The target is an Hpt domain-containing protein from Thalassospira, and the sequence shown may be just one domain of it.

Target sequence: MNASINMNSFQSKIAALRERYAEQTSEKIDFIVSTWSRYCETPNRDDFEVLLMEVHRISGTAKTYGFPRLGEMACDLEKLLIDEGVANPSAKALSIIDQLKDYSADEDEGFEA

Starting nanobody (VHH) binder: QVQLQESGGGLVQPGGSLRLSCSASGSISSFGRLGWYRQALGKQRELVANIYSLGGTYYIDSVKGRFTISRDNAKNMVYLQMNSLKPEDTAVYFCNARERSEYASRPRDQYWGQGTQVTVSS

Both chains are numbered sequentially, without an antibody numbering scheme. The site is largely helical and rich in acidic residues. It includes target S26, I29, D30 and V33, then R69, and a stretch from L94 to E109. All structures and binding effects described here are computed, not measured. Each trial is compared with the reference, the best design so far, and every replacement is in the binder.

## Trial 1

What do Y58H and P107R do together? Y58, in CDR2, rests against target R69, while P107, in CDR3, has no steady target contact.

Result: The pair is predicted to strengthen binding and becomes the reference. H58 still lies against R69, R107 makes no steady contact, and binder Y52 loses its hydrogen bond to R69. These contacts do not explain the gain, and this trial cannot divide the credit.

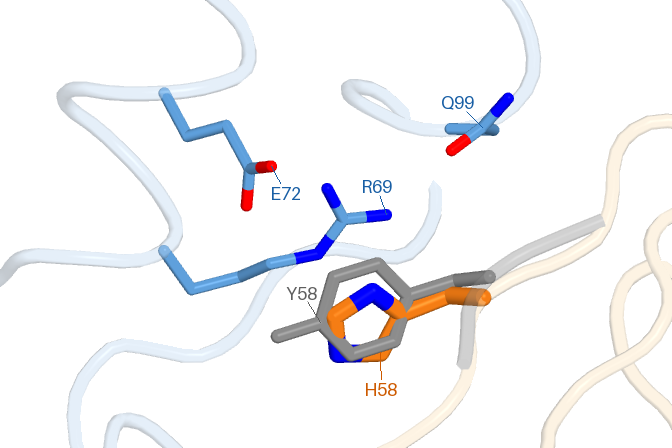
Y58H near target R69, E72 and Q99, with the old side chain gray, the new one orange and target residues blue. In every panel, a dashed line is a polar contact in that particular model; the discussion ignores those that don't recur across predictions.

## Trial 2

How do Y103N and R108L fare in CDR3? Binder Y103 packs against target D30. R108 touches target D102 and hydrogen-bonds to the backbone of target K101 and D102.

Result: The predicted effect is strongly negative. N103 only grazes D30, L108 hardly reaches D102, and binder S105 loses its hydrogen bonds to D30. The loop probably loosens at two points, though neither replacement can be blamed alone.

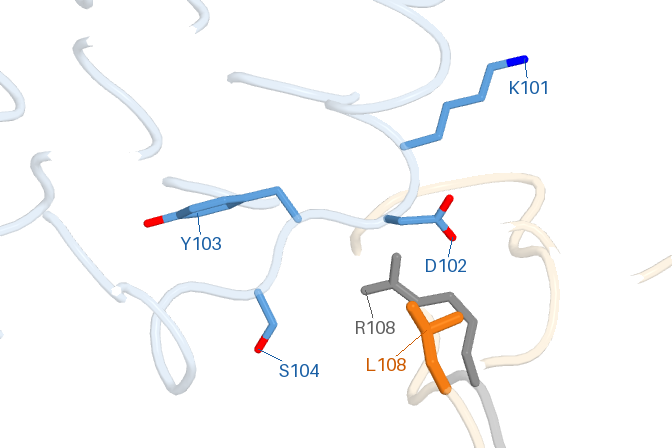
R108L beside target K101, D102, Y103 and S104.

## Trial 3

What follows from R98H? In CDR3, R98 forms salt bridges with target D102 and E107 and a hydrogen bond to the D102 backbone.

Result: This is expected to hurt badly, and no reliable binding arrangement emerges. Histidine is shorter and mostly uncharged, so it probably cannot bridge the two acids.

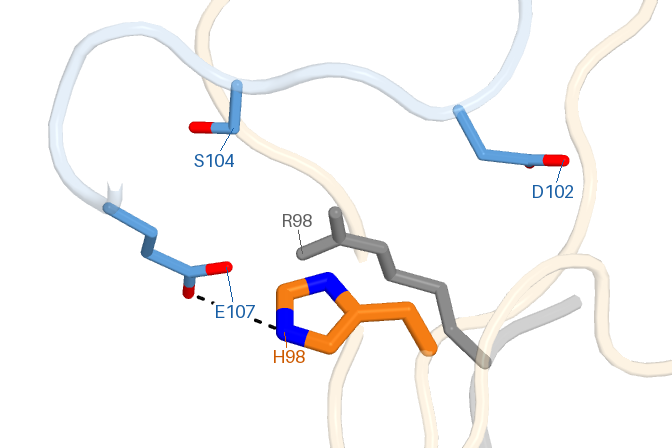
R98H near target D102, S104 and E107.

## Trial 4

What happens when H58Y is paired with R98K? H58 lies against target R69, and R98 bridges target D102 and E107.

Result: The variant is far inferior by the score, and its placement on the target is uncertain. Lysine keeps the charge but offers fewer hydrogen-bond donors than arginine. Because position 58 also changes, the cost of lysine remains unknown.

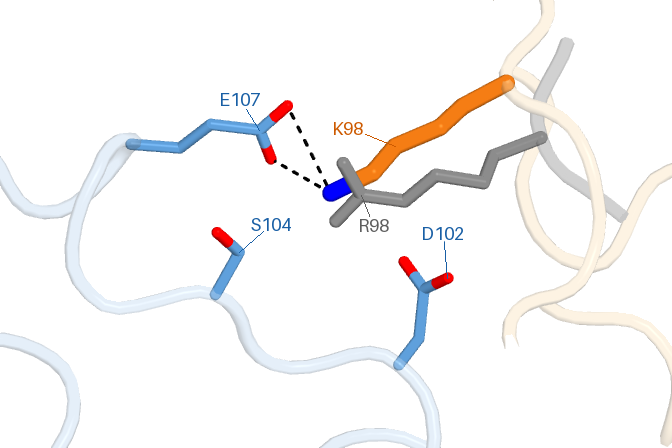
R98K near target D102, S104 and E107.

## Trial 5

What does H58Y do alone? It restores the starting residue where H58 meets target R69, leaving R107 in place.

Result: It is predicted to weaken binding greatly, with no dependable pose, so it could account for trial 4 by itself. The smaller ring may fit better beside R69. However, the starting design does dock with tyrosine, so the preference may depend on R107.

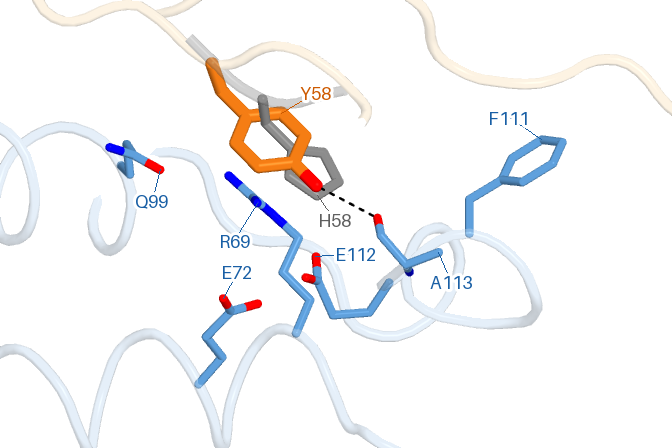
H58Y with nearby target residues, including R69, E72 and Q99.

## Trial 6

What is the effect of R106E? It reverses the charge of a CDR3 residue that has no steady target contact.

Result: The replacement is expected to help and joins Y58H and P107R in the reference. E106 has no steady contact either, but binder S101 gains a hydrogen bond to the target K101 backbone, and binder Y103 now also packs against target V33. The benefit seems indirect, perhaps from reduced repulsion within an arginine-rich loop.

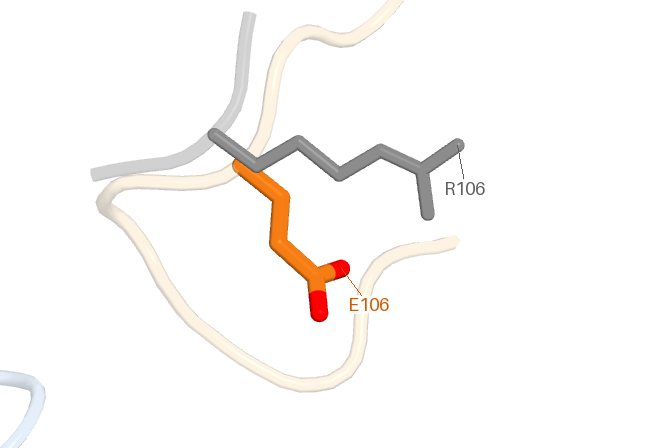
R106E, with no target residue close enough to draw.

## Trial 7

How does L54K compare? L54, in CDR2, packs against target L94 and D98, and its backbone hydrogen-bonds to D98.

Result: It is predicted to be very harmful, and the complex cannot be modelled with confidence. Although lysine might pair with D98, leucine's compact, nonpolar side chain probably suits the surface by L94 better.

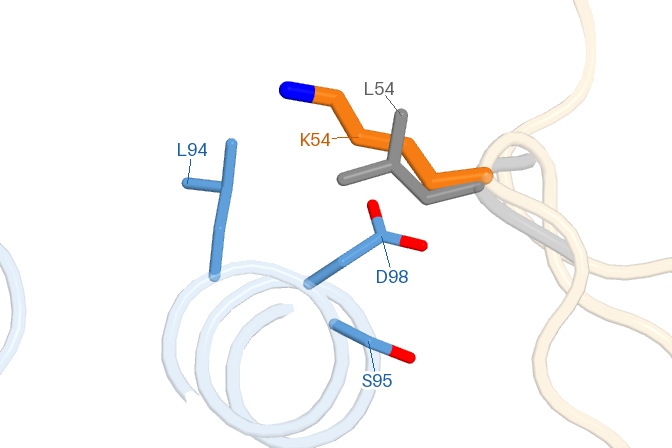
L54K laid onto the earlier design's pose, near target L94, S95 and D98.

## Trial 8

What comes of combining Y52H and S105K? Y52, in CDR2, lies against target Q99 and D102. S105, in CDR3, hydrogen-bonds to target D30 through both backbone and side chain.

Result: Together they are predicted to weaken binding sharply, leaving no trustworthy pose. Histidine may cover too little surface, or lysine may be too long for serine's close approach to D30. The two effects cannot be separated.

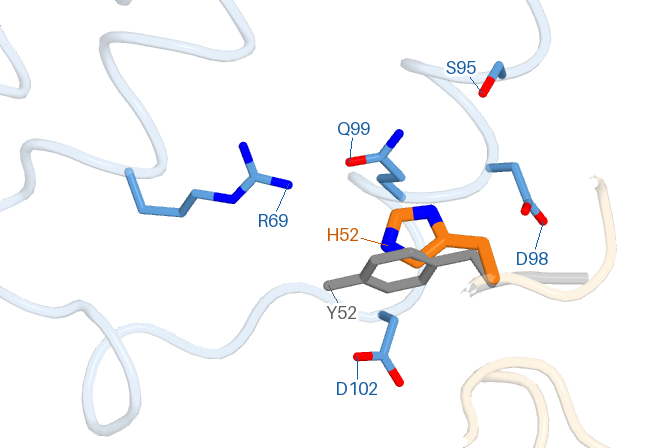
Y52H laid onto the earlier design's pose, near target R69, D98, Q99 and D102.

## Trial 9

What does A104N do? A104, in CDR3, sits against target S26 and I29, with a backbone hydrogen bond to target D30.

Result: The predicted effect is large and negative, and the binder's position is unresolved. Asparagine is larger and polar, so it probably crowds a snug, partly nonpolar spot.

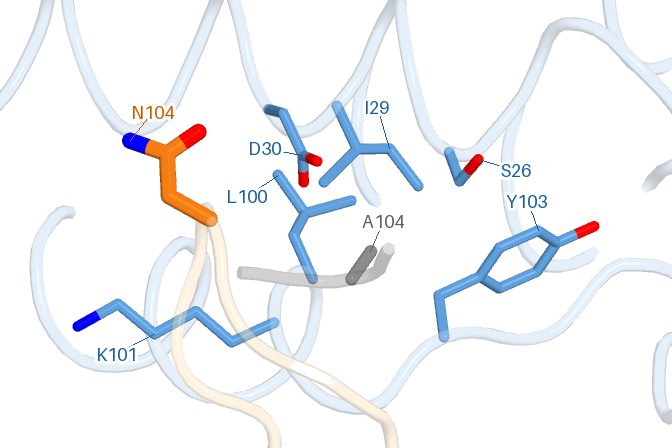
A104N laid onto the earlier design's pose, with target residues including S26, I29 and D30.

## Trial 10

How does Y103I fare? Binder Y103 now lies against both target D30 and V33.

Result: The variant is inferior by the score. I103 makes only a glancing contact with D30. Binder S101 loses its hydrogen bond to target K101 and, as in trial 2, S105 loses its bonds to D30. The broad aromatic ring seems to steady the loop in a way that neither isoleucine nor asparagine does.

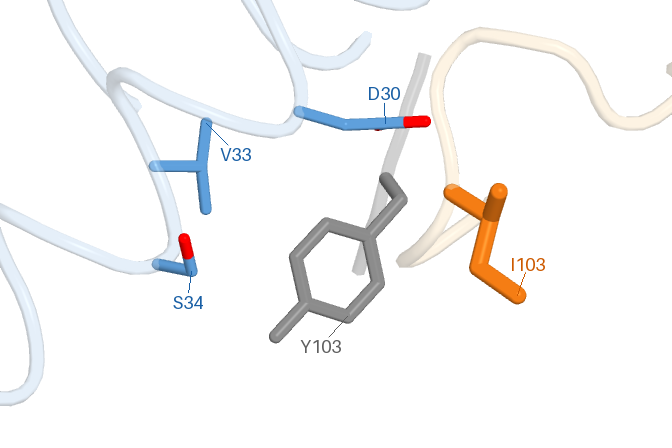
Y103I beside target D30, V33 and S34.

## Trial 11

What happens with E102Y? Binder E102, in CDR3, forms a salt bridge with target K101.

Result: This is expected to hurt substantially, and no convincing complex is predicted. Tyrosine removes the negative charge and adds bulk, either of which may disrupt the pairing with K101.

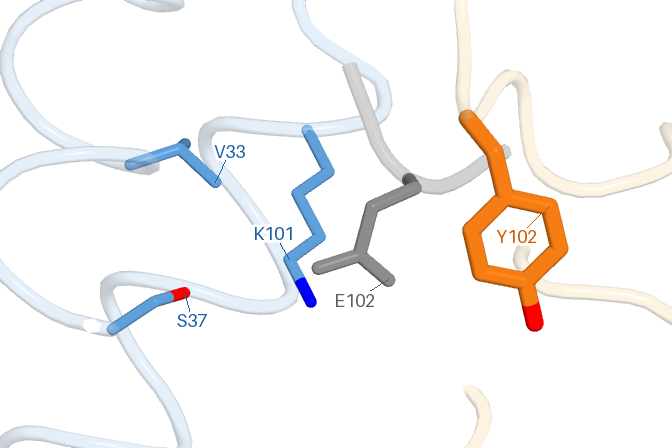
E102Y laid onto the earlier design's pose, near target V33, S37 and K101.

## Trial 12

What is the outcome of R98Y? It puts an aromatic ring where arginine pairs with target D102 and E107.

Result: Tyrosine is predicted to be very harmful, with no reliable pose. As with histidine, the likely problem is the loss of a long, positive side chain that can engage both acids.

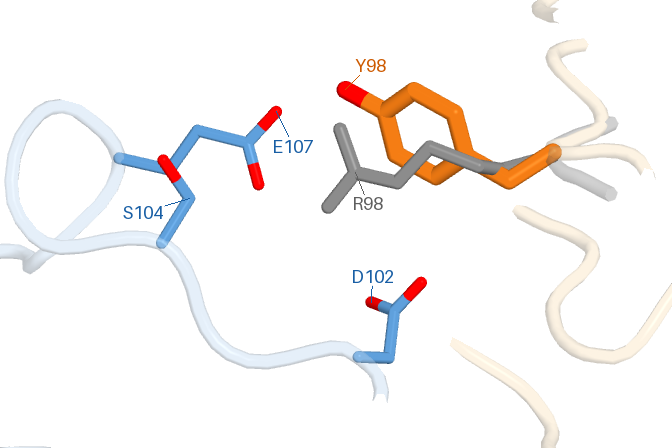
R98Y laid onto the earlier design's pose, near target D102, S104 and E107.

## Trial 13

How does R108K compare? R108 rests on target D102 and hydrogen-bonds to the backbone of target K101 and D102.

Result: The replacement is predicted to be harmless but no improvement, so the reference stands. K108 keeps the packing against D102 without the hydrogen bonds. Those bonds appear dispensable, at least while a long, positive side chain remains.

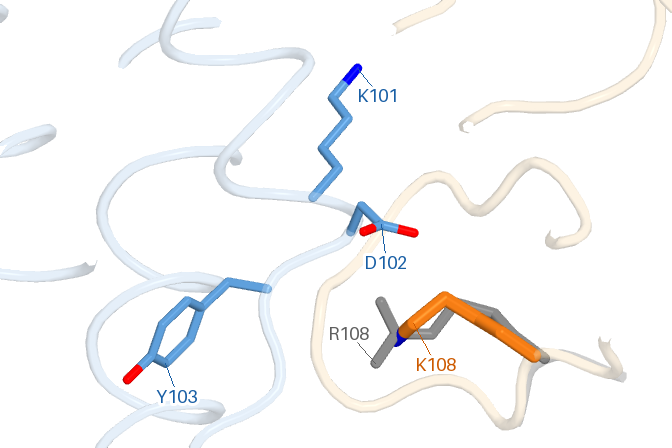
R108K beside target K101, D102 and Y103.

## Trial 14

What do L54Y and S105T do together? L54 contacts target L94 and D98, while S105 hydrogen-bonds to target D30.

Result: The pair is far inferior by the score. Both new residues keep the old contacts, Y54 adds target S95, T105 adds target S26, and binder H58 gains a hydrogen bond to target R69. However, binder S53 loses its side-chain hydrogen bond to D98, and binder Y103 leaves target V33. Extra bulk at either position may displace useful neighbours, so added contacts need not mean a better design.

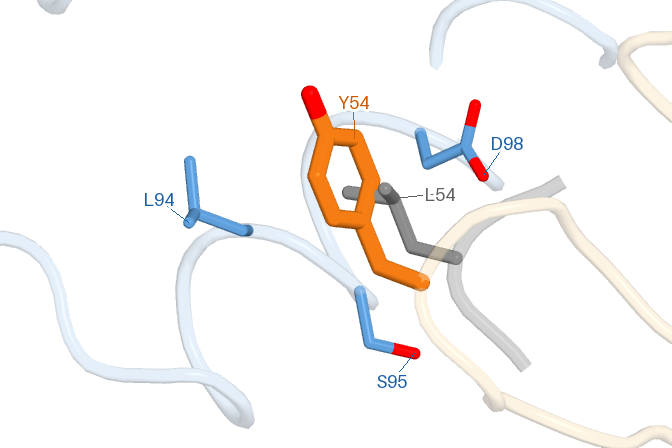
L54Y beside target L94, S95 and D98.

## Trial 15

What follows from S101R? Binder S101, in CDR3, hydrogen-bonds to the backbone of target K101.

Result: The predicted effect is about neutral, and the reference stays. R101 bonds to the backbone of target K101, D102 and Y103 and packs against D102, while binder R108 gains a salt bridge to D102. Meanwhile, binder R33 loses its salt bridge to target E107, and binder R98 and R108 each lose a hydrogen bond to the target backbone. The arginines appear to compete for the same partners.

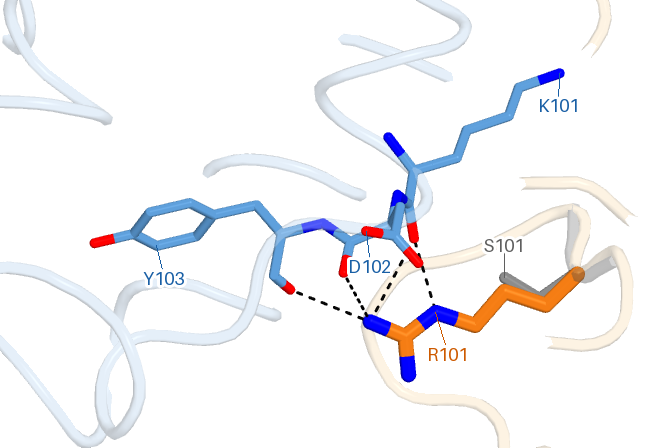
S101R beside target K101, D102 and Y103.

## Trial 16

How do R33Y and L54V fare together? R33, in CDR1, packs against target D102 and forms salt bridges with it and target E107. L54 lies against target L94 and D98.

Result: They are predicted to weaken binding greatly, and the pose is uncertain. Losing arginine's charge is a plausible cause, as is valine's shorter reach, but neither is isolated.

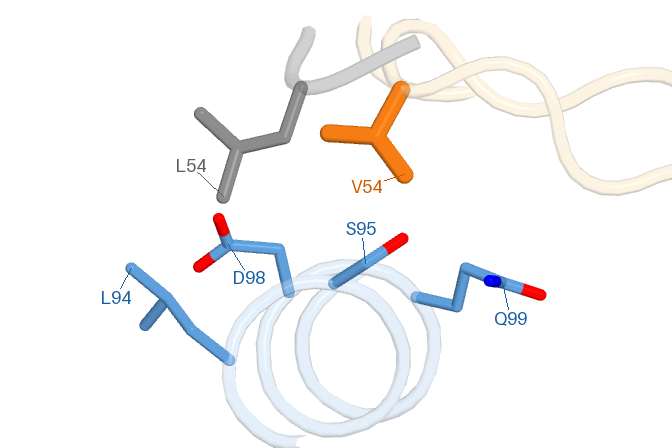
L54V near target L94, S95, D98 and Q99.

## The overall best

The best design comes from trial 6 and carries Y58H, R106E and P107R. It is far superior to the start by the score, and its interface is predicted with confidence.

Final sequence: QVQLQESGGGLVQPGGSLRLSCSASGSISSFGRLGWYRQALGKQRELVANIYSLGGTHYIDSVKGRFTISRDNAKNMVYLQMNSLKPEDTAVYFCNARERSEYASERRDQYWGQGTQVTVSS

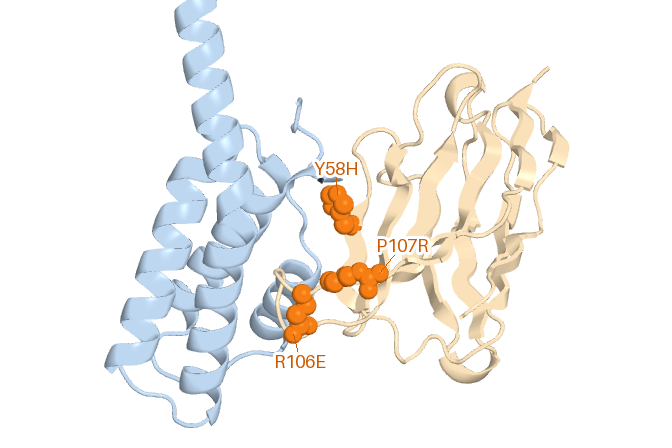
The final complex, with the target pale blue, the binder pale orange and the side chains that differ from the start as orange spheres.

## What this target wants

The predictions favor positive charge facing target D102 and E107, supplied by binder R98 and R33, with the clearest evidence for R98. They also favor an acid at binder position 102 to meet target K101. Along the helix bearing target D30, they favor a small residue at binder position 104, an aromatic ring at 103 and retention of the hydrogen bonds from S105.

In CDR2, the preferred arrangement has L54 against target L94, S53 bonded to target D98, Y52 against target Q99 and D102, and H58 beside target R69. Support for binder R33, Y52 and S105 comes only from contacts and paired replacements.

Binder position 108 tolerates lysine, 101 tolerates arginine, and glutamate at 106 is expected to help without steadily touching the target. The predictions argue against rings at binder positions 98 and 102, lysine at 54, a return to tyrosine at 58, and added bulk or polarity at 104.